The target was the DUF7352 domain-containing protein from Riemerella anatipestifer.

Target sequence: MNKVVYKYPLLVQGVQFVSLPKGAEILSVQEQHGIPCLWALVNPLAEKEDVRILTSSTGEVFNTKNLKYIGTYQLPGNGFVGHLFKYLD

Starting minibinder sequence: QQLEYFFSNNSSRFRIYLTAMLIMLKYMLPRIKDKKDKKEVKKMIKELEKILKKGKFTEEDYKILTKASKIWQKILNKEQEKNGIFAV

Every structure and binding outcome described here came from computational prediction, and none was measured.

## Variant 1: L3A+V88Y

Applied to the starting design, which served as the first parent, L3A+V88Y was predicted to be binding-neutral. Binder position 3, in helix 1, had no consistent target contact with either side chain. The binder's terminal residue 88 hydrogen-bonded to target Lys7 through its backbone, which tyrosine could do as well as valine. Elsewhere, binder Ser69 gained a hydrogen bond to target Gln13, and binder Phe86 came off target Tyr6. The parent stayed as it was.

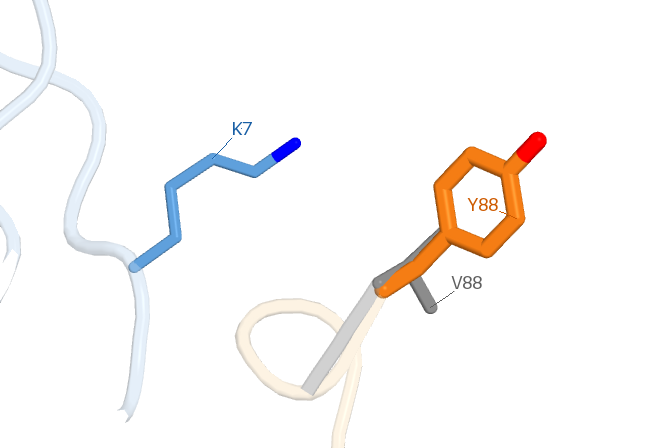
V88Y beside target Lys7, with the old side chain in gray, the new one in orange and the target residue in blue. The close-ups each come from a single predicted structure, whose polar contacts are dashed; the text counts only contacts that most of the models share.

## Variant 2: R13Y

According to the structural model, R13Y decreased binding to the target. Arg13, in binder helix 2, had hydrogen-bonded to target Ser57. The variant could not be placed reliably, so the cause is uncertain, but a rigid, neutral ring may have been a poor substitute for arginine's long, charged hydrogen-bond donor. Arg13 was retained.

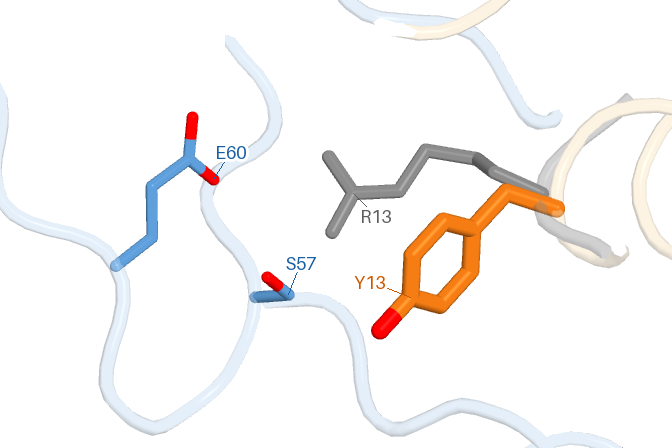
R13Y laid onto the parent's pose, near target Ser57 and Glu60.

## Variant 3: Q80V

For binding to the target, Q80V was computed to be detrimental, and it was dropped. Gln80, in binder helix 4, had only grazed target Tyr6, and the variant gave no dependable pose, so the contacts did not explain the loss.

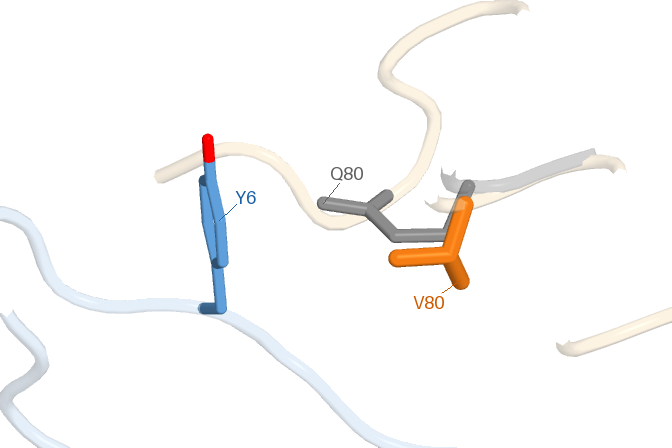
Q80V superimposed on the parent's pose, next to target Tyr6.

## Variant 4: S69Y+L76K

S69Y+L76K seemed to diminish predicted affinity sharply. In binder helix 4, Ser69 had lightly touched target Leu11 and Gln13, while Leu76 had brushed target Pro9. The variant's binding mode was uncertain. Tyrosine may have crowded the interface, or lysine may have put a charge against nonpolar proline, but the two effects could not be separated. Neither change was kept.

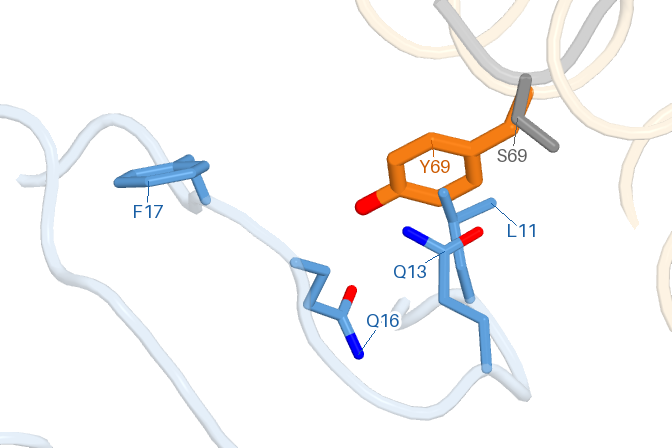
S69Y laid onto the parent's pose, with target Leu11, Gln13, Gln16 and Phe17.

## Variant 5: S69F+Q80Y

Under S69F+Q80Y, predicted affinity for the target went down steeply, and the pair was discarded. Two polar residues of binder helix 4 became aromatic, one near target Leu11 and Gln13 and the other near target Tyr6. No trustworthy pose emerged. A ring at binder position 69 had now accompanied two large losses, suggesting limited room, although each time another change came with it.

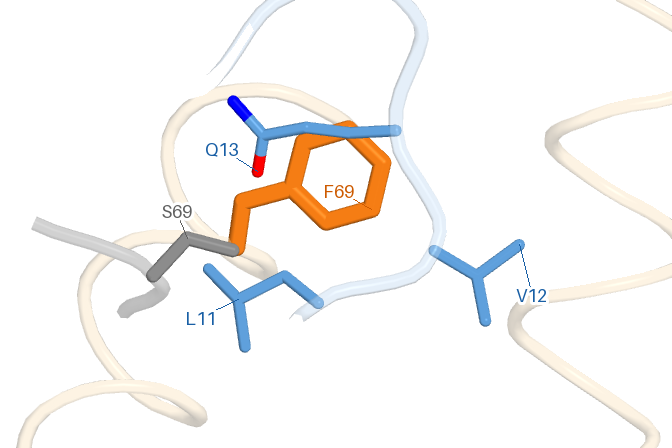
S69F with target Leu11, Val12 and Gln13.

## Variant 6: I23M+Y27S

Applied to the parent, I23M+Y27S was predicted to disfavor binding strongly. In binder helix 2, Tyr27 had packed against target His33 and Ile35 and hydrogen-bonded to that histidine, while Ile23 just reached target His33 and Gly34. Serine has neither the reach nor the surface of tyrosine, making it a plausible culprit. However, the variant had no reliable pose, and the methionine could also have contributed. Both changes were left behind.

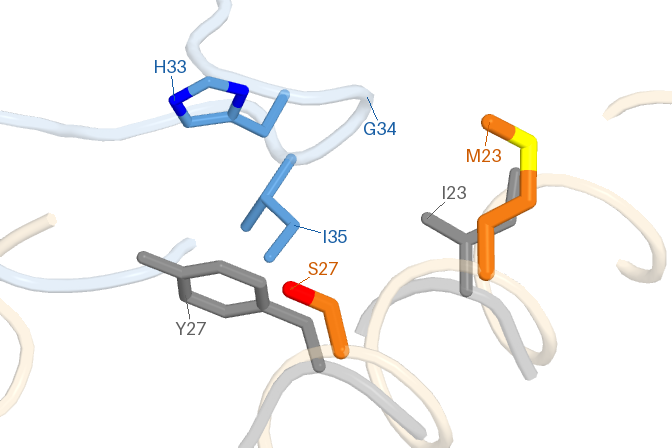
Y27S and I23M near target His33, Gly34 and Ile35.

## Variant 7: M28Y

According to the structural model, M28Y increased binding to the target. Met28, in binder helix 2, had made only glancing contact with target Pro9, whereas Tyr28 lay against both Pro9 and Ile35 of the target. Aromatic rings pair well with proline, and this broader nonpolar contact probably drove the gain.

The pose also shifted. Binder Met24 left target Pro9, and binder Phe86 lost both its packing against target Tyr6 and its backbone-to-backbone hydrogen bond with target Lys7. Despite those losses, this variant became the parent.

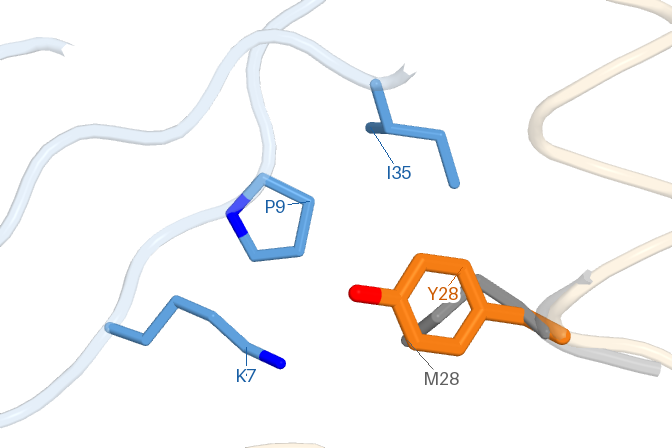
M28Y with target Lys7, Pro9 and Ile35.

## Variant 8: Y17S+M24Q

For binding to the target, Y17S+M24Q was predicted to be beneficial. Both positions lay in binder helix 2. Tyr17 had rested on target Val12 and Gln13, while the smaller Ser17 hydrogen-bonded to the backbone of that valine. Gln24 preserved methionine's packing against target Ile35 and added a hydrogen bond to the backbone of target Leu10. Even a hydrophobic loop has polar backbone groups, and satisfying them may have helped.

The pose moved again, bringing binder Phe6 against target Gln13 and binder Glu81 into a salt bridge with target Lys48. Neither change could be credited alone, and both were carried forward.

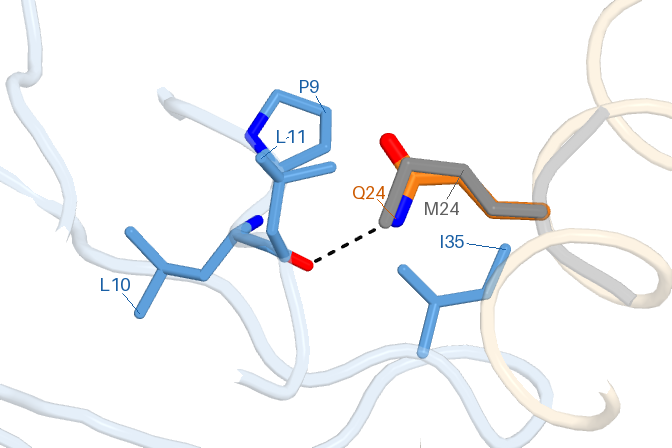
M24Q among target Pro9, Leu10, Leu11 and Ile35.

## Variant 9: M21L+G84P

M21L+G84P seemed to enhance affinity in the model. Position 21 of binder helix 2 only skimmed target Leu11, before and after. In the binder's C-terminal loop, Gly84 had lacked a stable contact, but Pro84 packed against target Tyr6.

Binder Gln80 gained a hydrogen bond to the backbone of target Lys7. Binder Ala87 bonded to the same lysine through its own backbone and settled against target Pro9. Binder Val88 lost its bond to that lysine, and binder Phe6 came off target Gly14. Proline restricts the backbone and may have organized the tail, though its effect was not isolated. The pair joined the parent.

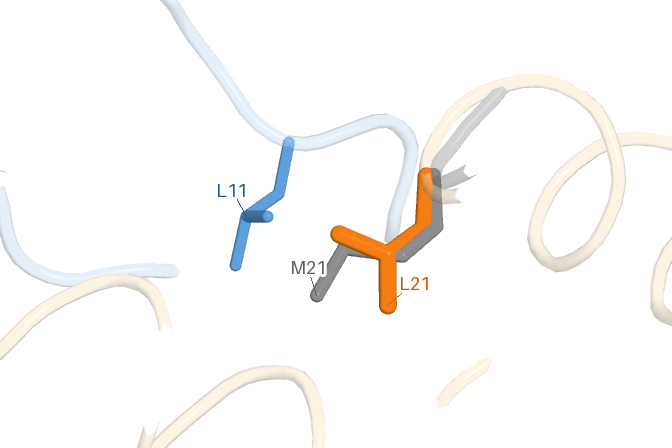
M21L beside target Leu11.

## Variant 10: L21W

Under L21W, computed affinity for the target went far down. Binder Trp21 did pack against target Leu11, which leucine had hardly reached, and binder Ser17 and Ile23 gained packing with target Val12 and Gly34, respectively. But binder Gln73 lost its hydrogen bond to the backbone of target Phe17. Since that glutamine also sat by target Leu11, the bulky indole may have displaced it, costing more than the added packing returned. Leu21 stayed.

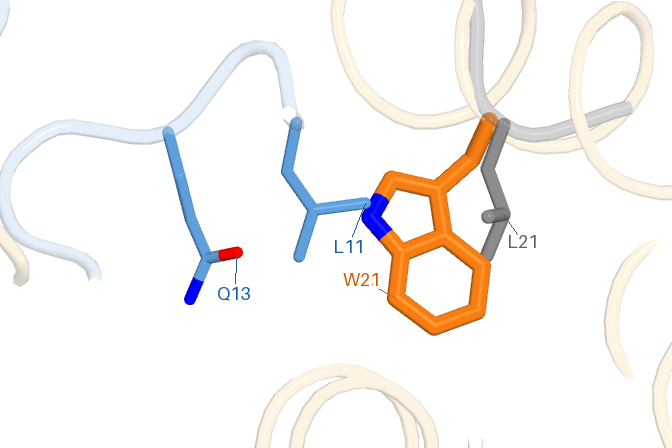
L21W with target Leu11 and Gln13.

## Variant 11: Y5A

Applied to the parent, Y5A was binding-neutral in the prediction and was not adopted. Tyr5, in binder helix 1, had only brushed target Gly14, and alanine made no lasting contact. The ring apparently contributed little to the interface.

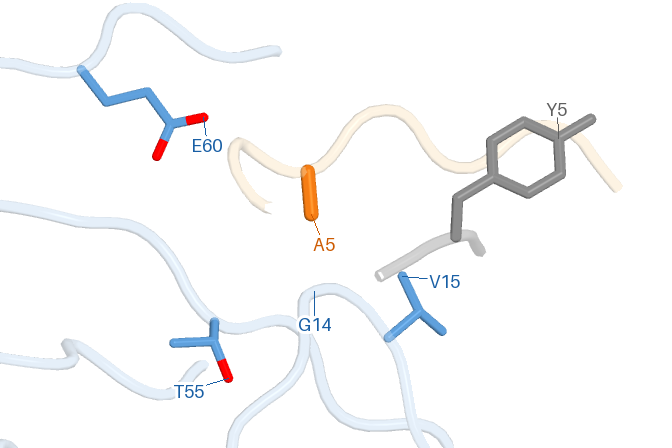
Y5A, with the parent laid onto the new pose, near target Gly14, Val15, Thr55 and Glu60.

## Variant 12: A20S

According to the structural model, A20S increased binding to the target. Ser20, in binder helix 2, sat against target Val12 as alanine had, and binder Ile23 gained packing against target Gly34. No new hydrogen bond appeared, so a subtle adjustment of the helix was a possible but incomplete explanation. This variant became the parent.

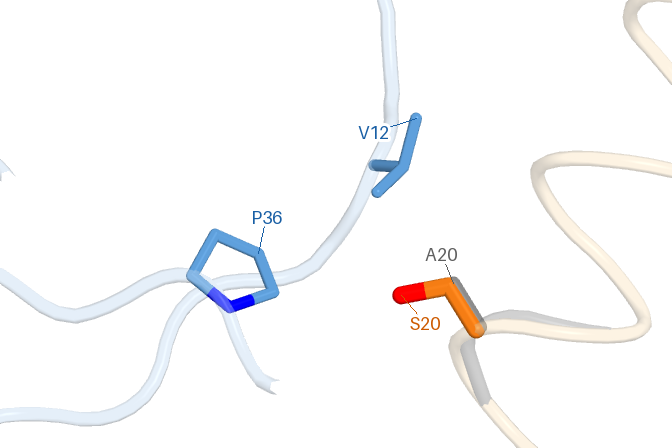
A20S near target Val12 and Pro36.

## Variant 13: N10A

For binding to the target, N10A was predicted to be neutral. Neither asparagine nor alanine held a steady target contact from this binder loop position, which fit the outcome. The parent kept Asn10.

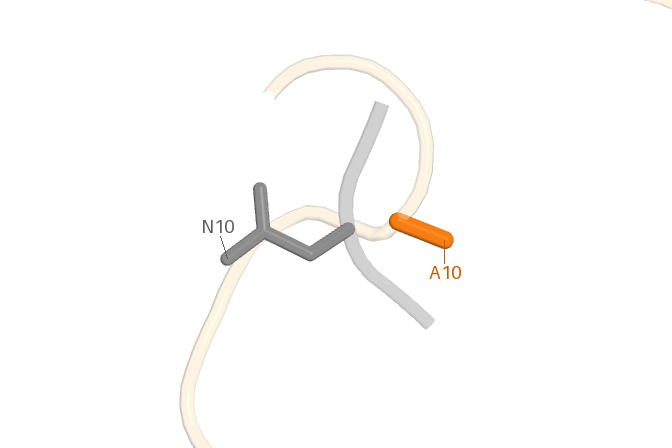
N10A, with no target residue close enough to be drawn.

## Variant 14: M44I+Q80F

M44I+Q80F seemed to diminish modelled affinity. Position 44, in binder helix 3, made no consistent target contact either way. Binder Phe80 packed against target Tyr8, but could not make glutamine's hydrogen bond to the backbone of target Lys7. Binder Ala87's bond to that lysine became backbone-to-backbone, while binder Tyr28 lost contact with target Ile35 and binder Ile85 with target Tyr6. The ring may not have repaid these losses, though an internal effect of M44I remained possible. Both changes were dropped.

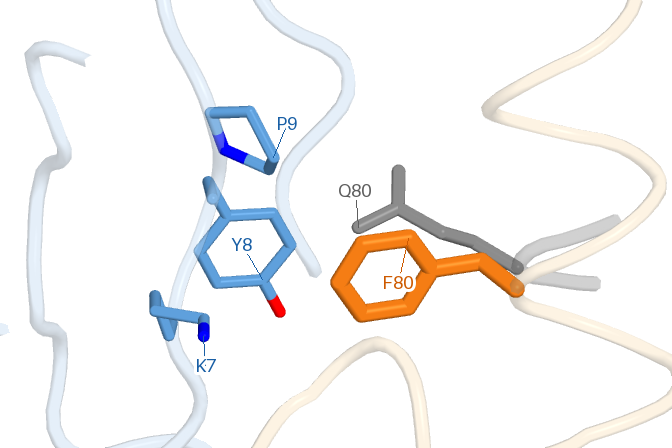
Q80F with target Lys7, Tyr8 and Pro9.

## Variant 15: Q80F+A87Q

Under Q80F+A87Q, expected affinity for the target went down. Binder Phe80 again traded a hydrogen bond for packing against target Tyr8. In the binder's tail, Gln87 lay against target Tyr6 and Lys7 rather than Pro9 and bonded to the lysine's backbone, while Val88 regained its backbone bond to that residue. However, binder Pro84 and Ile85 both left target Tyr6. Two losses sharing Q80F pointed toward phenylalanine unsettling the tail, without proving it. The parent was unchanged.

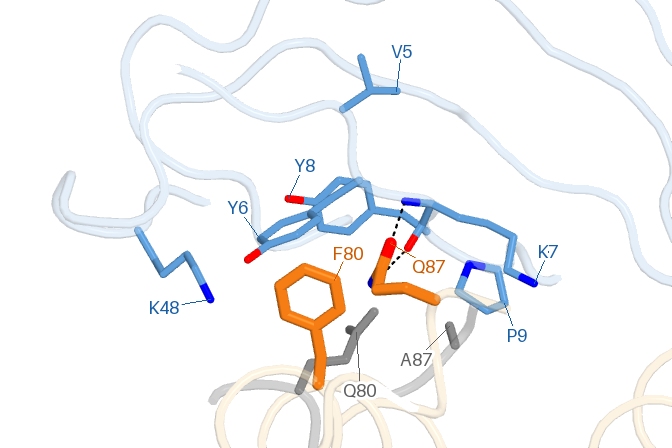
A87Q and Q80F with target Val5, Tyr6, Lys7, Tyr8, Pro9 and Lys48.

## Variant 16: I23V

Applied to the parent, I23V was predicted to be binding-neutral. Valine in binder helix 2 packed against target Gly34 as isoleucine had, so either branched side chain appeared sufficient. The change was not carried forward.

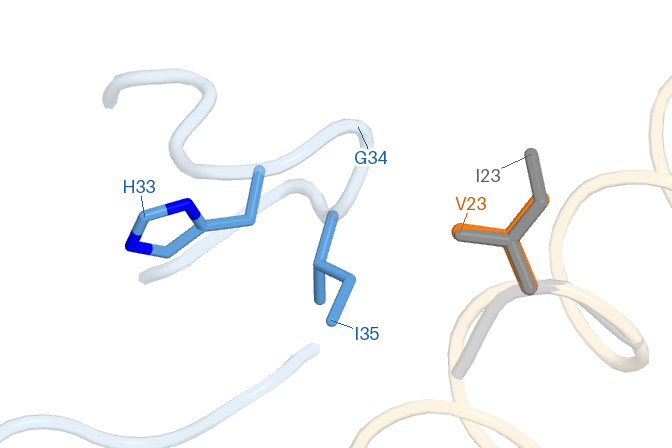
I23V beside target His33, Gly34 and Ile35.

## The resulting design

The best design was variant 12, which carried Y17S+A20S+M21L+M24Q+M28Y+G84P. It was predicted to bind far better than the start, with a confidently modelled interface.

Final sequence: QQLEYFFSNNSSRFRISLTSLLIQLKYYLPRIKDKKDKKEVKKMIKELEKILKKGKFTEEDYKILTKASKIWQKILNKEQEKNPIFAV

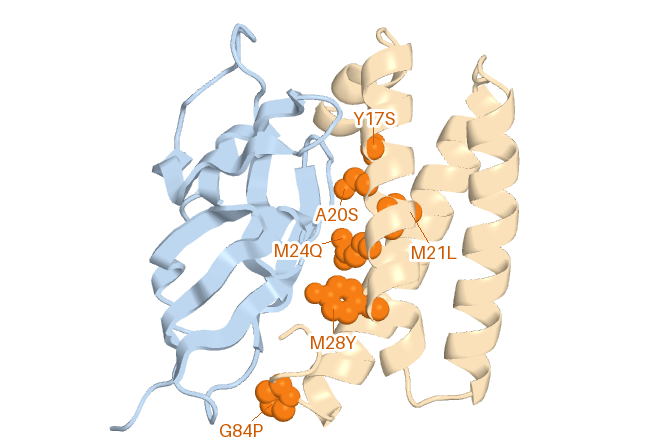
The whole final complex, with the target in pale blue, the binder in pale orange and side chains that differ from the start as orange spheres.

## What the predictions favored

Binder helix 2 carried much of the interface. The predictions favored aromatic residues at its positions 27 and 28, covering target His33, Ile35 and Pro9, and a modest branched side chain at 23 against target Gly34. Along the target loop from Leu10 to Val12, they favored small or polar binder residues: Ser17 and Gln24, tested together, bonded to its backbone, while Ser20 packed against it. Binder Arg13 supplied a hydrogen bond to target Ser57 and a salt bridge to target Glu60.

On binder helix 4, the favored design again used polar side chains to reach the target backbone, with Gln73 bonding to target Phe17 and Gln80 to target Lys7. Binder Leu76 covered target Pro9, and binder Glu81 paired with target Lys48. The binder's tail added nonpolar contacts from Pro84, Ile85 and Ala87 to target Tyr6 and Pro9, while binder Phe6 and Ile16 met target Phe80.

The predictions argued against tyrosine at binder position 13, tryptophan at 21 and valine at 80. On the weaker evidence of paired changes, they also disfavored rings at 69 or 80, lysine at 76 and serine at 27. Extra bulk was repeatedly a poor trade when it came with the loss of a hydrogen bond to the target's backbone.